Mutating an antibody Fv against peptidyl-prolyl cis-trans isomerase

Target, peptidyl-prolyl cis-trans isomerase (residues named without a prefix): MAESTRIGQESRVTLHFALKLEDGNVVDSTFDKQPASFKVGDGNLLPGFEQALFGLKAGDKRTLSILPEQGFGQPNPQNVQIMPRDQFQDMELAEGLLVIFNDAAKTELPGVVKAFDEQQVTVDFNHPLAGKTLAFEVEIIDVQPA

Starting binder, with heavy (HC) and light (LC) chains each numbered sequentially: VH: QVQLQESGPGLVAPSQSLSITCTVSGFFFFMKTINWVRQPPGKGLEWLGMIYDFIFKYYNSALKSRLSISKDNSKSQVFLKMNSLHTDDTARYYCARTASGGDYYWGQGTTLTVSS VL: DIVLTQSPASLSASVGETVTITCRASGNVNESLAWYQQKQGKSPQLLVYYADLLKDGVPSRFSGSGSGTQYSLKINSLQPDDFGSYYCQHRFIAPLTFGGGTKLEIK

Co-folded model of the target and the binder:
């Protein structure tokens, strides 16, 4: 009872969390609903978020700072692609239009049209939270060892 | 596990407005889309719209003037609103969230009947 | 908007038969085409994505094919559990439209 399991590799964790922008806007939260559960390493949480939880135990409450390097990365200019207009044929394009491409592994890669003309279309594939520091508010409810 | 549950009024009169709520449980994955799809009795699936990255919204072109989609991140809810209802809007309404491998997690759907 | 035309609209077949359902797109969908099975009263279930990739757990008697504007779903050696409705959907550019559906019934 006094020796609580701490979060580590392969731990099963149950928690409430909120993910917030620096201005306080909530991106996601469980506090008004049922808590979330996951196994460390199962892919439900980015590695940088998992690493920020290491060492916490049931009953802990924290607000963790997630830098871009730990979260969604910095914006990469190479993720802004310029494509020939003819890939879009006669489609009516608009700024803000969602297009979905596939990478070499056949994973869907969504992008947003930023600009276009008669010869080319500019598509931004960066994650919307790229470059942002996030507040990761957590309340650890349960931790089970591997 | 991710689960989606739709809730709505069940029965609405013509010319009124509809609001259906999709409540999403489970773990946070930013960049997941929420799609709305409906199916009239005995008919096929009709894509209604989607919200991507909580700010980008896309709608079925024929219904665009009557539809809006919004999201409350604090409650993990997505809302489908439709104005000026017709009896032809009678259908089962689904929400669906992006999953791995090109799949979606689907709700069970909620039935809307538009009748006088 | 890209329109998906599915054919046939309905199909009767016996257990053990092989059937093919087609989906024609009004514009190139860049192989971003999915096939769904729907049983009465249930949500749609993914069978095939990216034209020809089988979702994990789907029996190998299902196969997808096609490119550009022409796509097909083939079901070899029909089983009793295969009867229901089938839909194609493209996922290239919003709106992400569905085909009209094919109702597969037991003969």
């Amino acid at each position: 009872m006094a020796e609580s399991t701490r979060i580590g590799q392969e731990s099963r964790v149950t928690l409430h969390f909120a993910l917030k922008l620096e201005d306080g806007n909530v991106v996601d939260s469980t506090f008004d609903k049922q808590p979330a559960s996951f196994k460390v390493g199962d892919g439900n949480l980015l590695p940088g978020f998992e690493q920020a939880l290491f060492g916490l135990k049931a009953g802990d409450k924290r607000t963790l700072s997630i830098l871009p390097e730990q979260g969604f990365g910095q914006p990469n200019p190479q993720n802004v692609q310029i494509m020939p207009r003819d890939q879009f044929q006669d489609m009516e394009l608009a700024e803000g239009l969602l297009v979905i491409f596939n990478d070499a592994a056949k994973t869907e890669l969504p992008g947003v049209v930023k600009a276009f003309d008669e010869q080319q279309v500019t598509v931004d594939f960066n994650h919307p939270l790229a470059g942002k520091t996030l507040a990761f508010e957590v309340e650890i409810i349960d931790v089970q060892p591997a | 596990q991710v689960q989606l549950q739709e809730s709505g009024p069940g029965l609405v009169a013509p010319s009124q407005s509809l609001s259906i709520t999709c409540t999403v449980s489970g773990f946070f994955f930013f960049m997941k889309t929420i799609n709305w799809v409906r199916q009239p009795p005995g008919k096929g699936l009709e894509w209604l719209g989607m919200i991507y990255d909580f700010i980008f919204k896309y709608y079925n072109s024929a219904l665009k003037s009557r539809l809006s989609i919004s999201k409350d991140n604090s409650k993990s809810q997505v809302f489908l609103k439709m104005n000026s209802l017709h009896t032809d809007d009678t259908a089962r309404y689904y929400c669906a969230r992006t999953a791995s491998g090109g799949d979606y997690y689907w709700g069970q759907g909620t039935t809307l009947t538009v009748s006088s | 908007d890209i329109v998906l035309t599915q054919s046939p609209a309905s199909l009767s077949a016996s257990v053990g038969e092989t059937v093919t359902i087609t989906c024609r797109a009004s514009g190139n969908v860049n192989e971003s085409l999915a096939w769904y099975q729907q049983k009465q009263g249930k949500s749609p279930q993914l069978l095939v994505y990216y034209a020809d990739l089988l979702k994990d757990g789907v029996p190998s008697r299902f196969s997808g094919s096609g490119s550009g504007t022409q796509y097909s779903l083939k079901i070899n050696s029909l089983q009793p559990d295969d009867f229901g409705s089938y839909y194609c959907q493209h996922r290239f550019i919003a709106p992400l439209t569905f085909g009209g559906g094919t109702k597969l019934e037991i003969k």

Every structure and outcome here reflects a computed prediction of the interface, not a laboratory measurement.

1. HC Y52T + LC L53E replaced a tyrosine lying against the target's L98 and P110 and a leucine against its K106. With this pair included, the binder was predicted to track the starting design closely, and neither mutation was kept. LC E53 formed a salt bridge with K106, while HC T52 made no lasting contact. The new charge pair may have offset the lost packing.

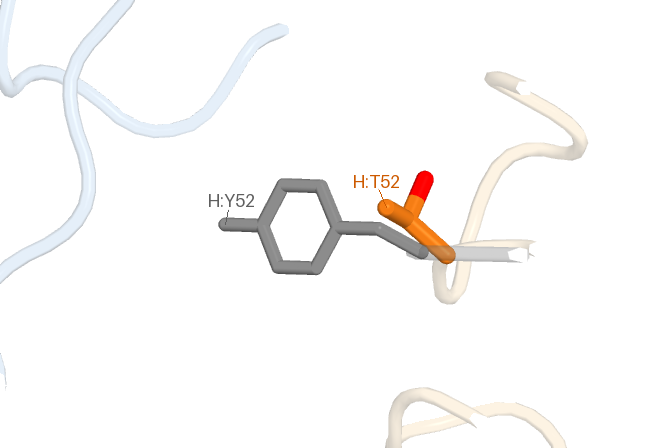
HC Y52T, with the old binder laid onto the new pose, the old side chain gray and the new orange; target residues, blue elsewhere, are too distant to appear. Here and below, any dashes link polar atoms that lie close in one sampled model; some don't hold up in repeat predictions, and the text doesn't count them.

2. LC N28I + LC Y50E changed an asparagine that grazed Q89 and M91 and a tyrosine that rested on N102 and K106. The pair read as a loss for predicted binding and was dropped. The binder could not be placed reliably, so no contacts explained the result.

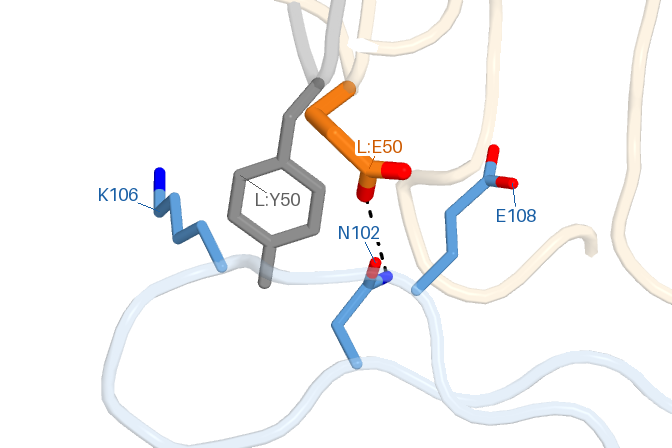
LC Y50E beside target N102, K106 and E108.

3. HC Y58M + LC F92Y altered two aromatic residues. HC Y58 had lain along G96, L97 and L98, hydrogen bonding to the G96 backbone, and LC F92 had touched M91 and F101 and paired backbones with I100. Together the mutations decreased the binder's modelled affinity and were discarded. The pose was uncertain, but a lost hydrogen bond or a hydroxyl added among nonpolar groups could have been responsible.

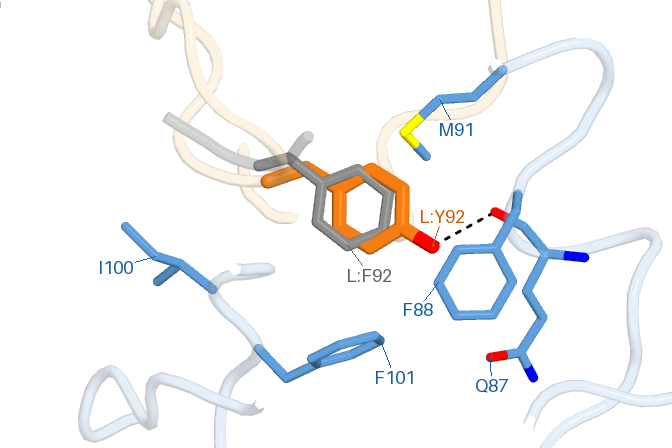
LC F92Y among target F88, M91, I100 and F101.

4. HC A99N + HC S100L enlarged two residues of the third HC loop, neither in steady contact with the target. The verdict on predicted binding was an improvement, making this the best design so far. HC N99 still made no lasting contact, and HC L100 only brushed T107. Elsewhere HC F56 gained P128 and some other packing was lost, so the contacts offered no clear explanation.

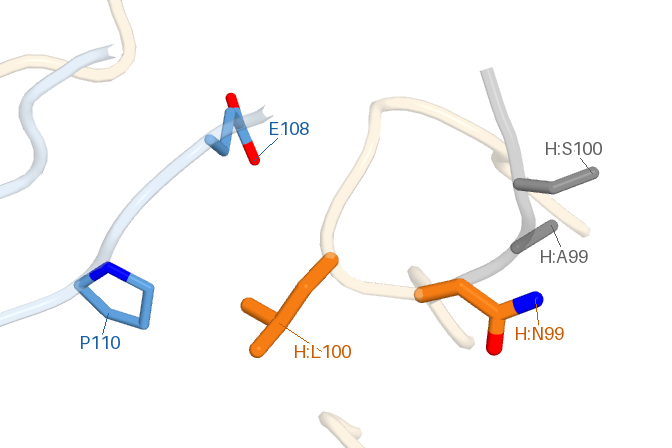
HC A99N + HC S100L near target E108 and P110, with the old binder laid onto the new pose.

5. HC F30I + LC S32G + LC Y50W + LC F92Y changed four contact residues. HC F30 had nestled against L45, F49 and F72, LC S32 had hydrogen bonded to N102, LC Y50 had met N102 and K106, and the LC F92 ring had touched F88, M91 and F101. Carrying this set, the binder was expected to fall far short of the best design so far. No dependable pose emerged. LC F92Y had now featured in two losses, though never alone.

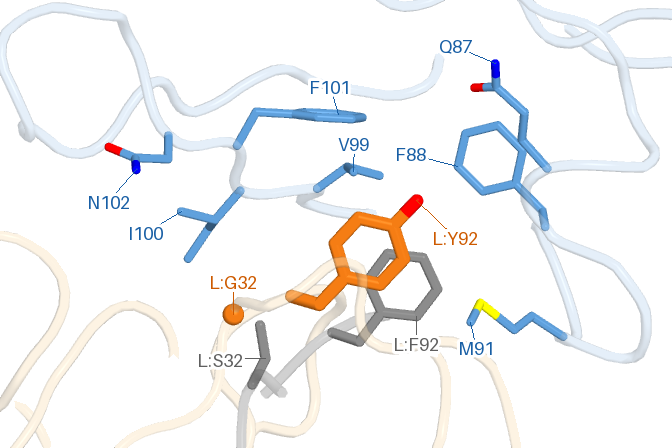
LC S32G + LC F92Y with target F88, M91, F101 and N102.

6. HC F56I + HC L100I + HC G101L + LC Y50Q replaced a phenylalanine on P128, two loop residues that skimmed T107, and the tyrosine on N102 and K106. The combination amounted to a loss for computed binding and was set aside. LC Q50 added hydrogen bonds to N102 and the K106 backbone, but the three HC residues made only glancing contacts. Weaker packing on P128 may have outweighed the new bonds.

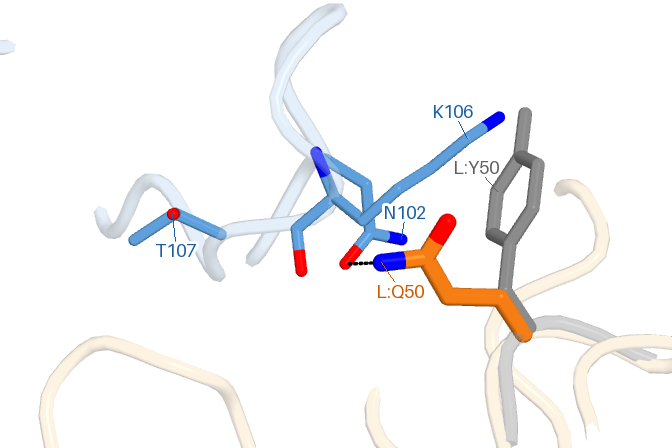
LC Y50Q with target N102, K106 and T107, the old binder superimposed on the new pose.

7. HC F29Q + HC L100I + LC G27N involved residues that lightly touched D28, T107 and Q89, respectively. These changes left the binder's predicted affinity about the same and were not retained. LC N27 hydrogen bonded to D90 and leaned on M91, while neither HC residue held a contact. Small gains and losses at the rim may have cancelled.

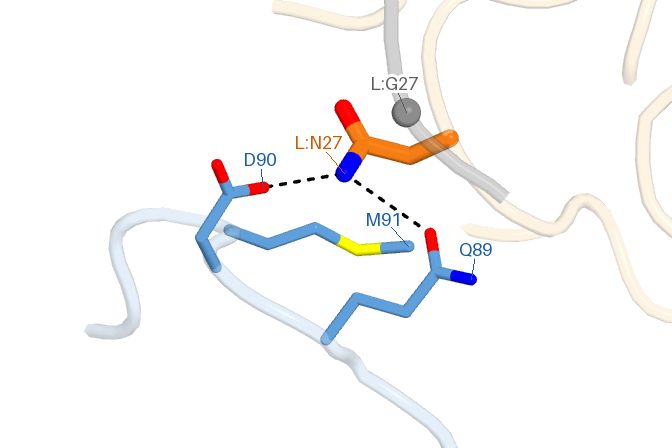
LC G27N beside target Q89, D90 and M91.

8. HC F29L + HC Y52T + HC F56K + LC S32R changed, in order, a faint contact with D28, a ring on P110 and P128, another on P128, and a hydrogen bond partner of N102. Predicted binding was judged much worse, and the set was rejected. With no trustworthy pose, the cause remained open. Losing both rings near the prolines, or crowding N102 with arginine, was a plausible cost.

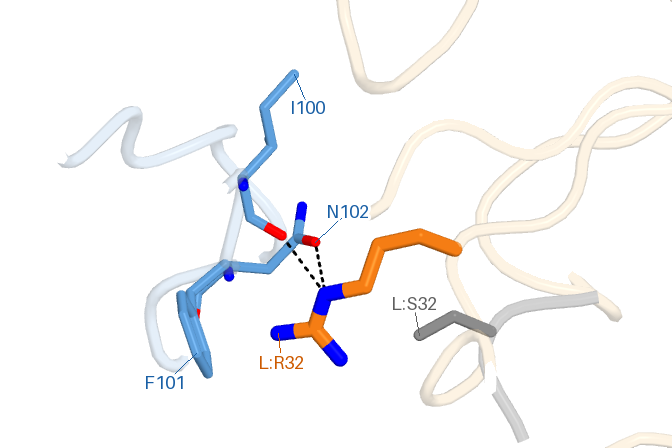
LC S32R beside target I100, F101 and N102.

9. HC F54A + LC V29I + LC S32Q replaced a phenylalanine that grazed V27, a valine without steady contact, and the serine bonded to N102. With these included, the binder was predicted to outbind the best design so far, and it took that place. LC Q32 kept the N102 hydrogen bond and added one to the I100 backbone, while the other two residues held no contact. Glutamine's longer, neutral side chain probably helped by reaching both partners, although its effect was not isolated.

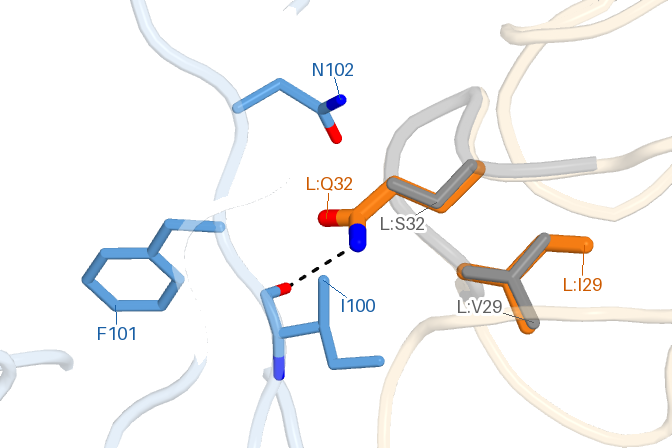
LC V29I + LC S32Q with target I100, F101 and N102, the old binder laid onto the new pose.

10. HC F27S + LC Y50K removed one ring from F17 and A36 and another from N102 and K106. The pair counted as a loss for modelled binding and was dropped. HC S27 lost touch with the target, and LC K50 retained only N102. Serine was probably too small and polar for the hydrophobic patch, and lysine may have been repelled by K106.

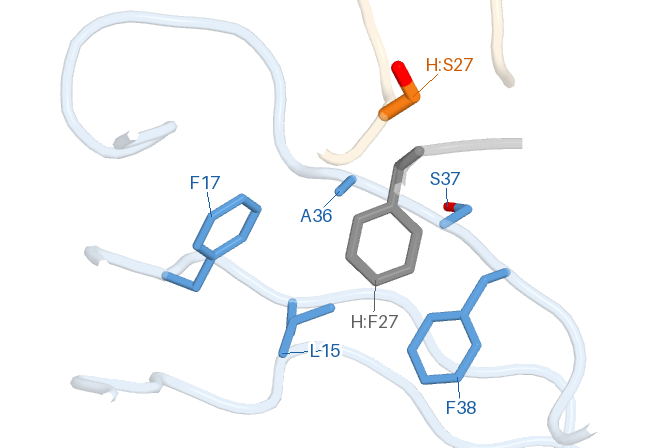
HC F27S with target L15, F17, A36 and F38.

11. HC Y52F + HC Y104D + LC R91F changed the tyrosine on P110 and P128 and two partners of E108, which had a hydrogen bond with HC Y104 and a salt bridge with LC R91. The mutations sharply decreased the binder's predicted affinity and were discarded. HC F52 still packed, against L98 and P110, but HC D104 made no steady contact and LC F91 merely brushed I100. Depriving E108 of both partners, while adding a negative charge, seemed the likeliest cause.

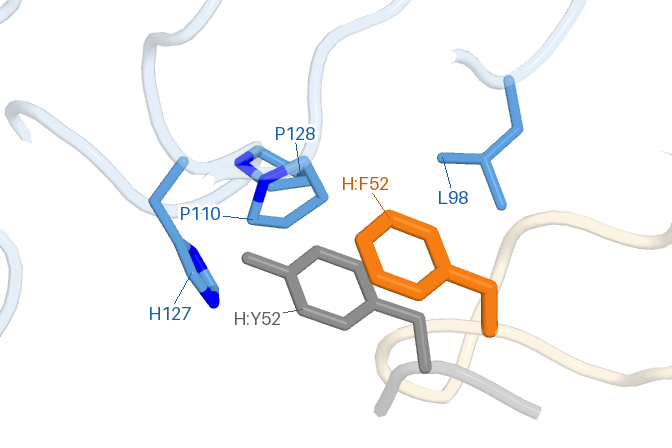
HC Y52F among target L98, P110, H127 and P128.

12. HC F29M + HC Y52T + HC D53S + LC L96W altered residues that had, respectively, skimmed D28, covered P110 and P128, touched P128, and rested on I100. The computed verdict was far weaker binding, and none was kept. HC M29 reached N44 and LC W96 met L98 and I100, but HC T52 and HC S53 let go of the prolines. Since design 1 had tolerated HC Y52T, the additional loss at HC D53 or the bulk of tryptophan may have contributed.

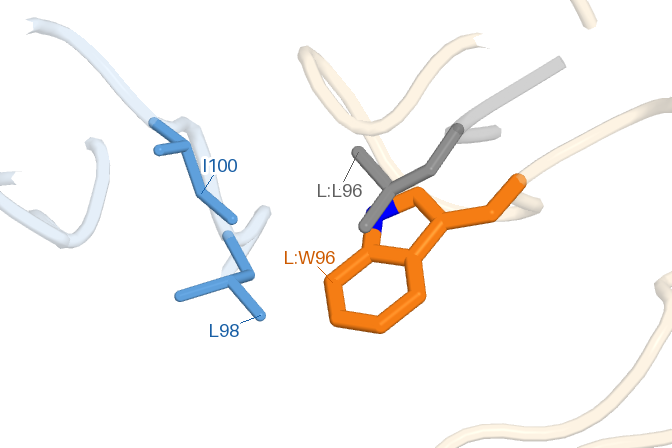
LC L96W beside target L98 and I100.

13. HC M31L + LC R91I + LC I93V changed a methionine on L46, the arginine paired with E108, and an isoleucine among F88, M91, L97 and V99. With these present, the binder was expected to underperform the best design so far by a wide margin. Its placement was unresolved. A second large loss without LC R91 suggested that the salt bridge mattered, though trimming LC I93 could also have loosened the packing.

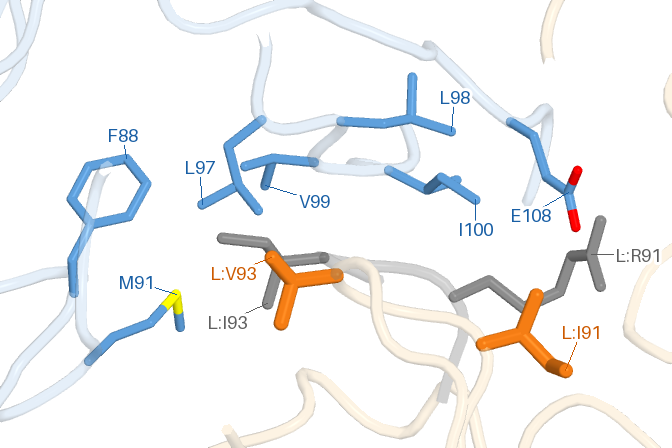
LC R91I + LC I93V with target F88, M91, L97, V99 and E108.

14. HC F56R + HC L100Y + LC Y50T + LC A94T replaced the phenylalanine on P128, the leucine now on T107 and E108, the tyrosine on N102 and K106, and an alanine that paired backbones with L98. The set was a gain for predicted binding and was kept. HC Y100 spanned K106, T107 and E108, with a hydrogen bond from its backbone to E108. LC T94 added a second bond to the L98 backbone, HC R56 stayed on P128, and LC T50 only grazed N102. The new bonds probably helped, and HC Y100 may have taken over the packing on K106, but no single mutation could be credited.

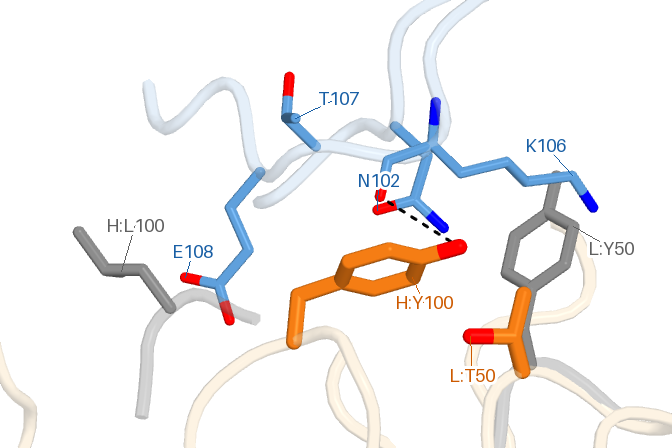
HC L100Y + LC Y50T with target N102, K106, T107 and E108, the old binder superimposed on the new pose.

Design 14 was the best overall, with a confidently modelled interface and far better predicted binding than the start. It carried HC F54A + HC F56R + HC A99N + HC S100Y and LC V29I + LC S32Q + LC Y50T + LC A94T.

Final sequence: VH: QVQLQESGPGLVAPSQSLSITCTVSGFFFFMKTINWVRQPPGKGLEWLGMIYDAIRKYYNSALKSRLSISKDNSKSQVFLKMNSLHTDDTARYYCARTNYGGDYYWGQGTTLTVSS VL: DIVLTQSPASLSASVGETVTITCRASGNINEQLAWYQQKQGKSPQLLVYTADLLKDGVPSRFSGSGSGTQYSLKINSLQPDDFGSYYCQHRFITPLTFGGGTKLEIK

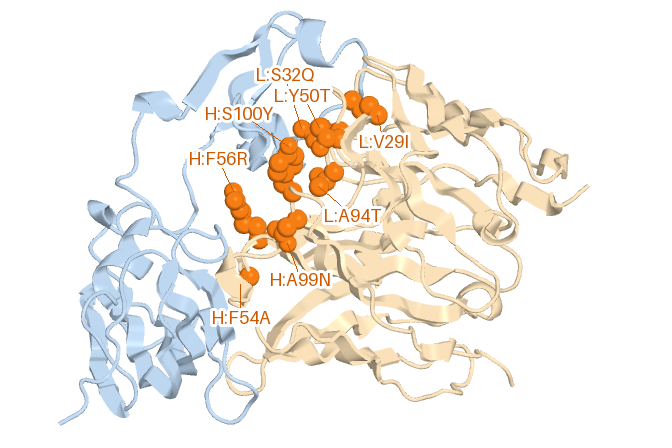
The final complex, with the target pale blue, the binder pale orange and side chains that differ from the start as orange spheres.

The predictions favored large nonpolar side chains in the first HC loop, facing F17, L45 and their neighbors. HC F28, HC F30 and HC M31 filled that role in the final pose, with HC F28 on the patch first held by HC F27. A second hydrophobic surface, including F88, M91, V99 and F101, suited LC F92 and LC I93, while the rings of HC Y52 and HC Y58 covered L98.

Among polar contacts, the predictions favored a positive charge at LC 91 opposite E108, with tyrosine at HC 100 alongside. They also favored neutral hydrogen bonding side chains, LC Q32 and LC T94, at the backbone of I100 and L98. Disfavored combinations removed LC R91, introduced LC F92Y, put glycine or arginine at LC 32 or a charge at LC 50, or took the ring from HC F27 or HC F30. Because mutations always came in groups, each preference remained an inference.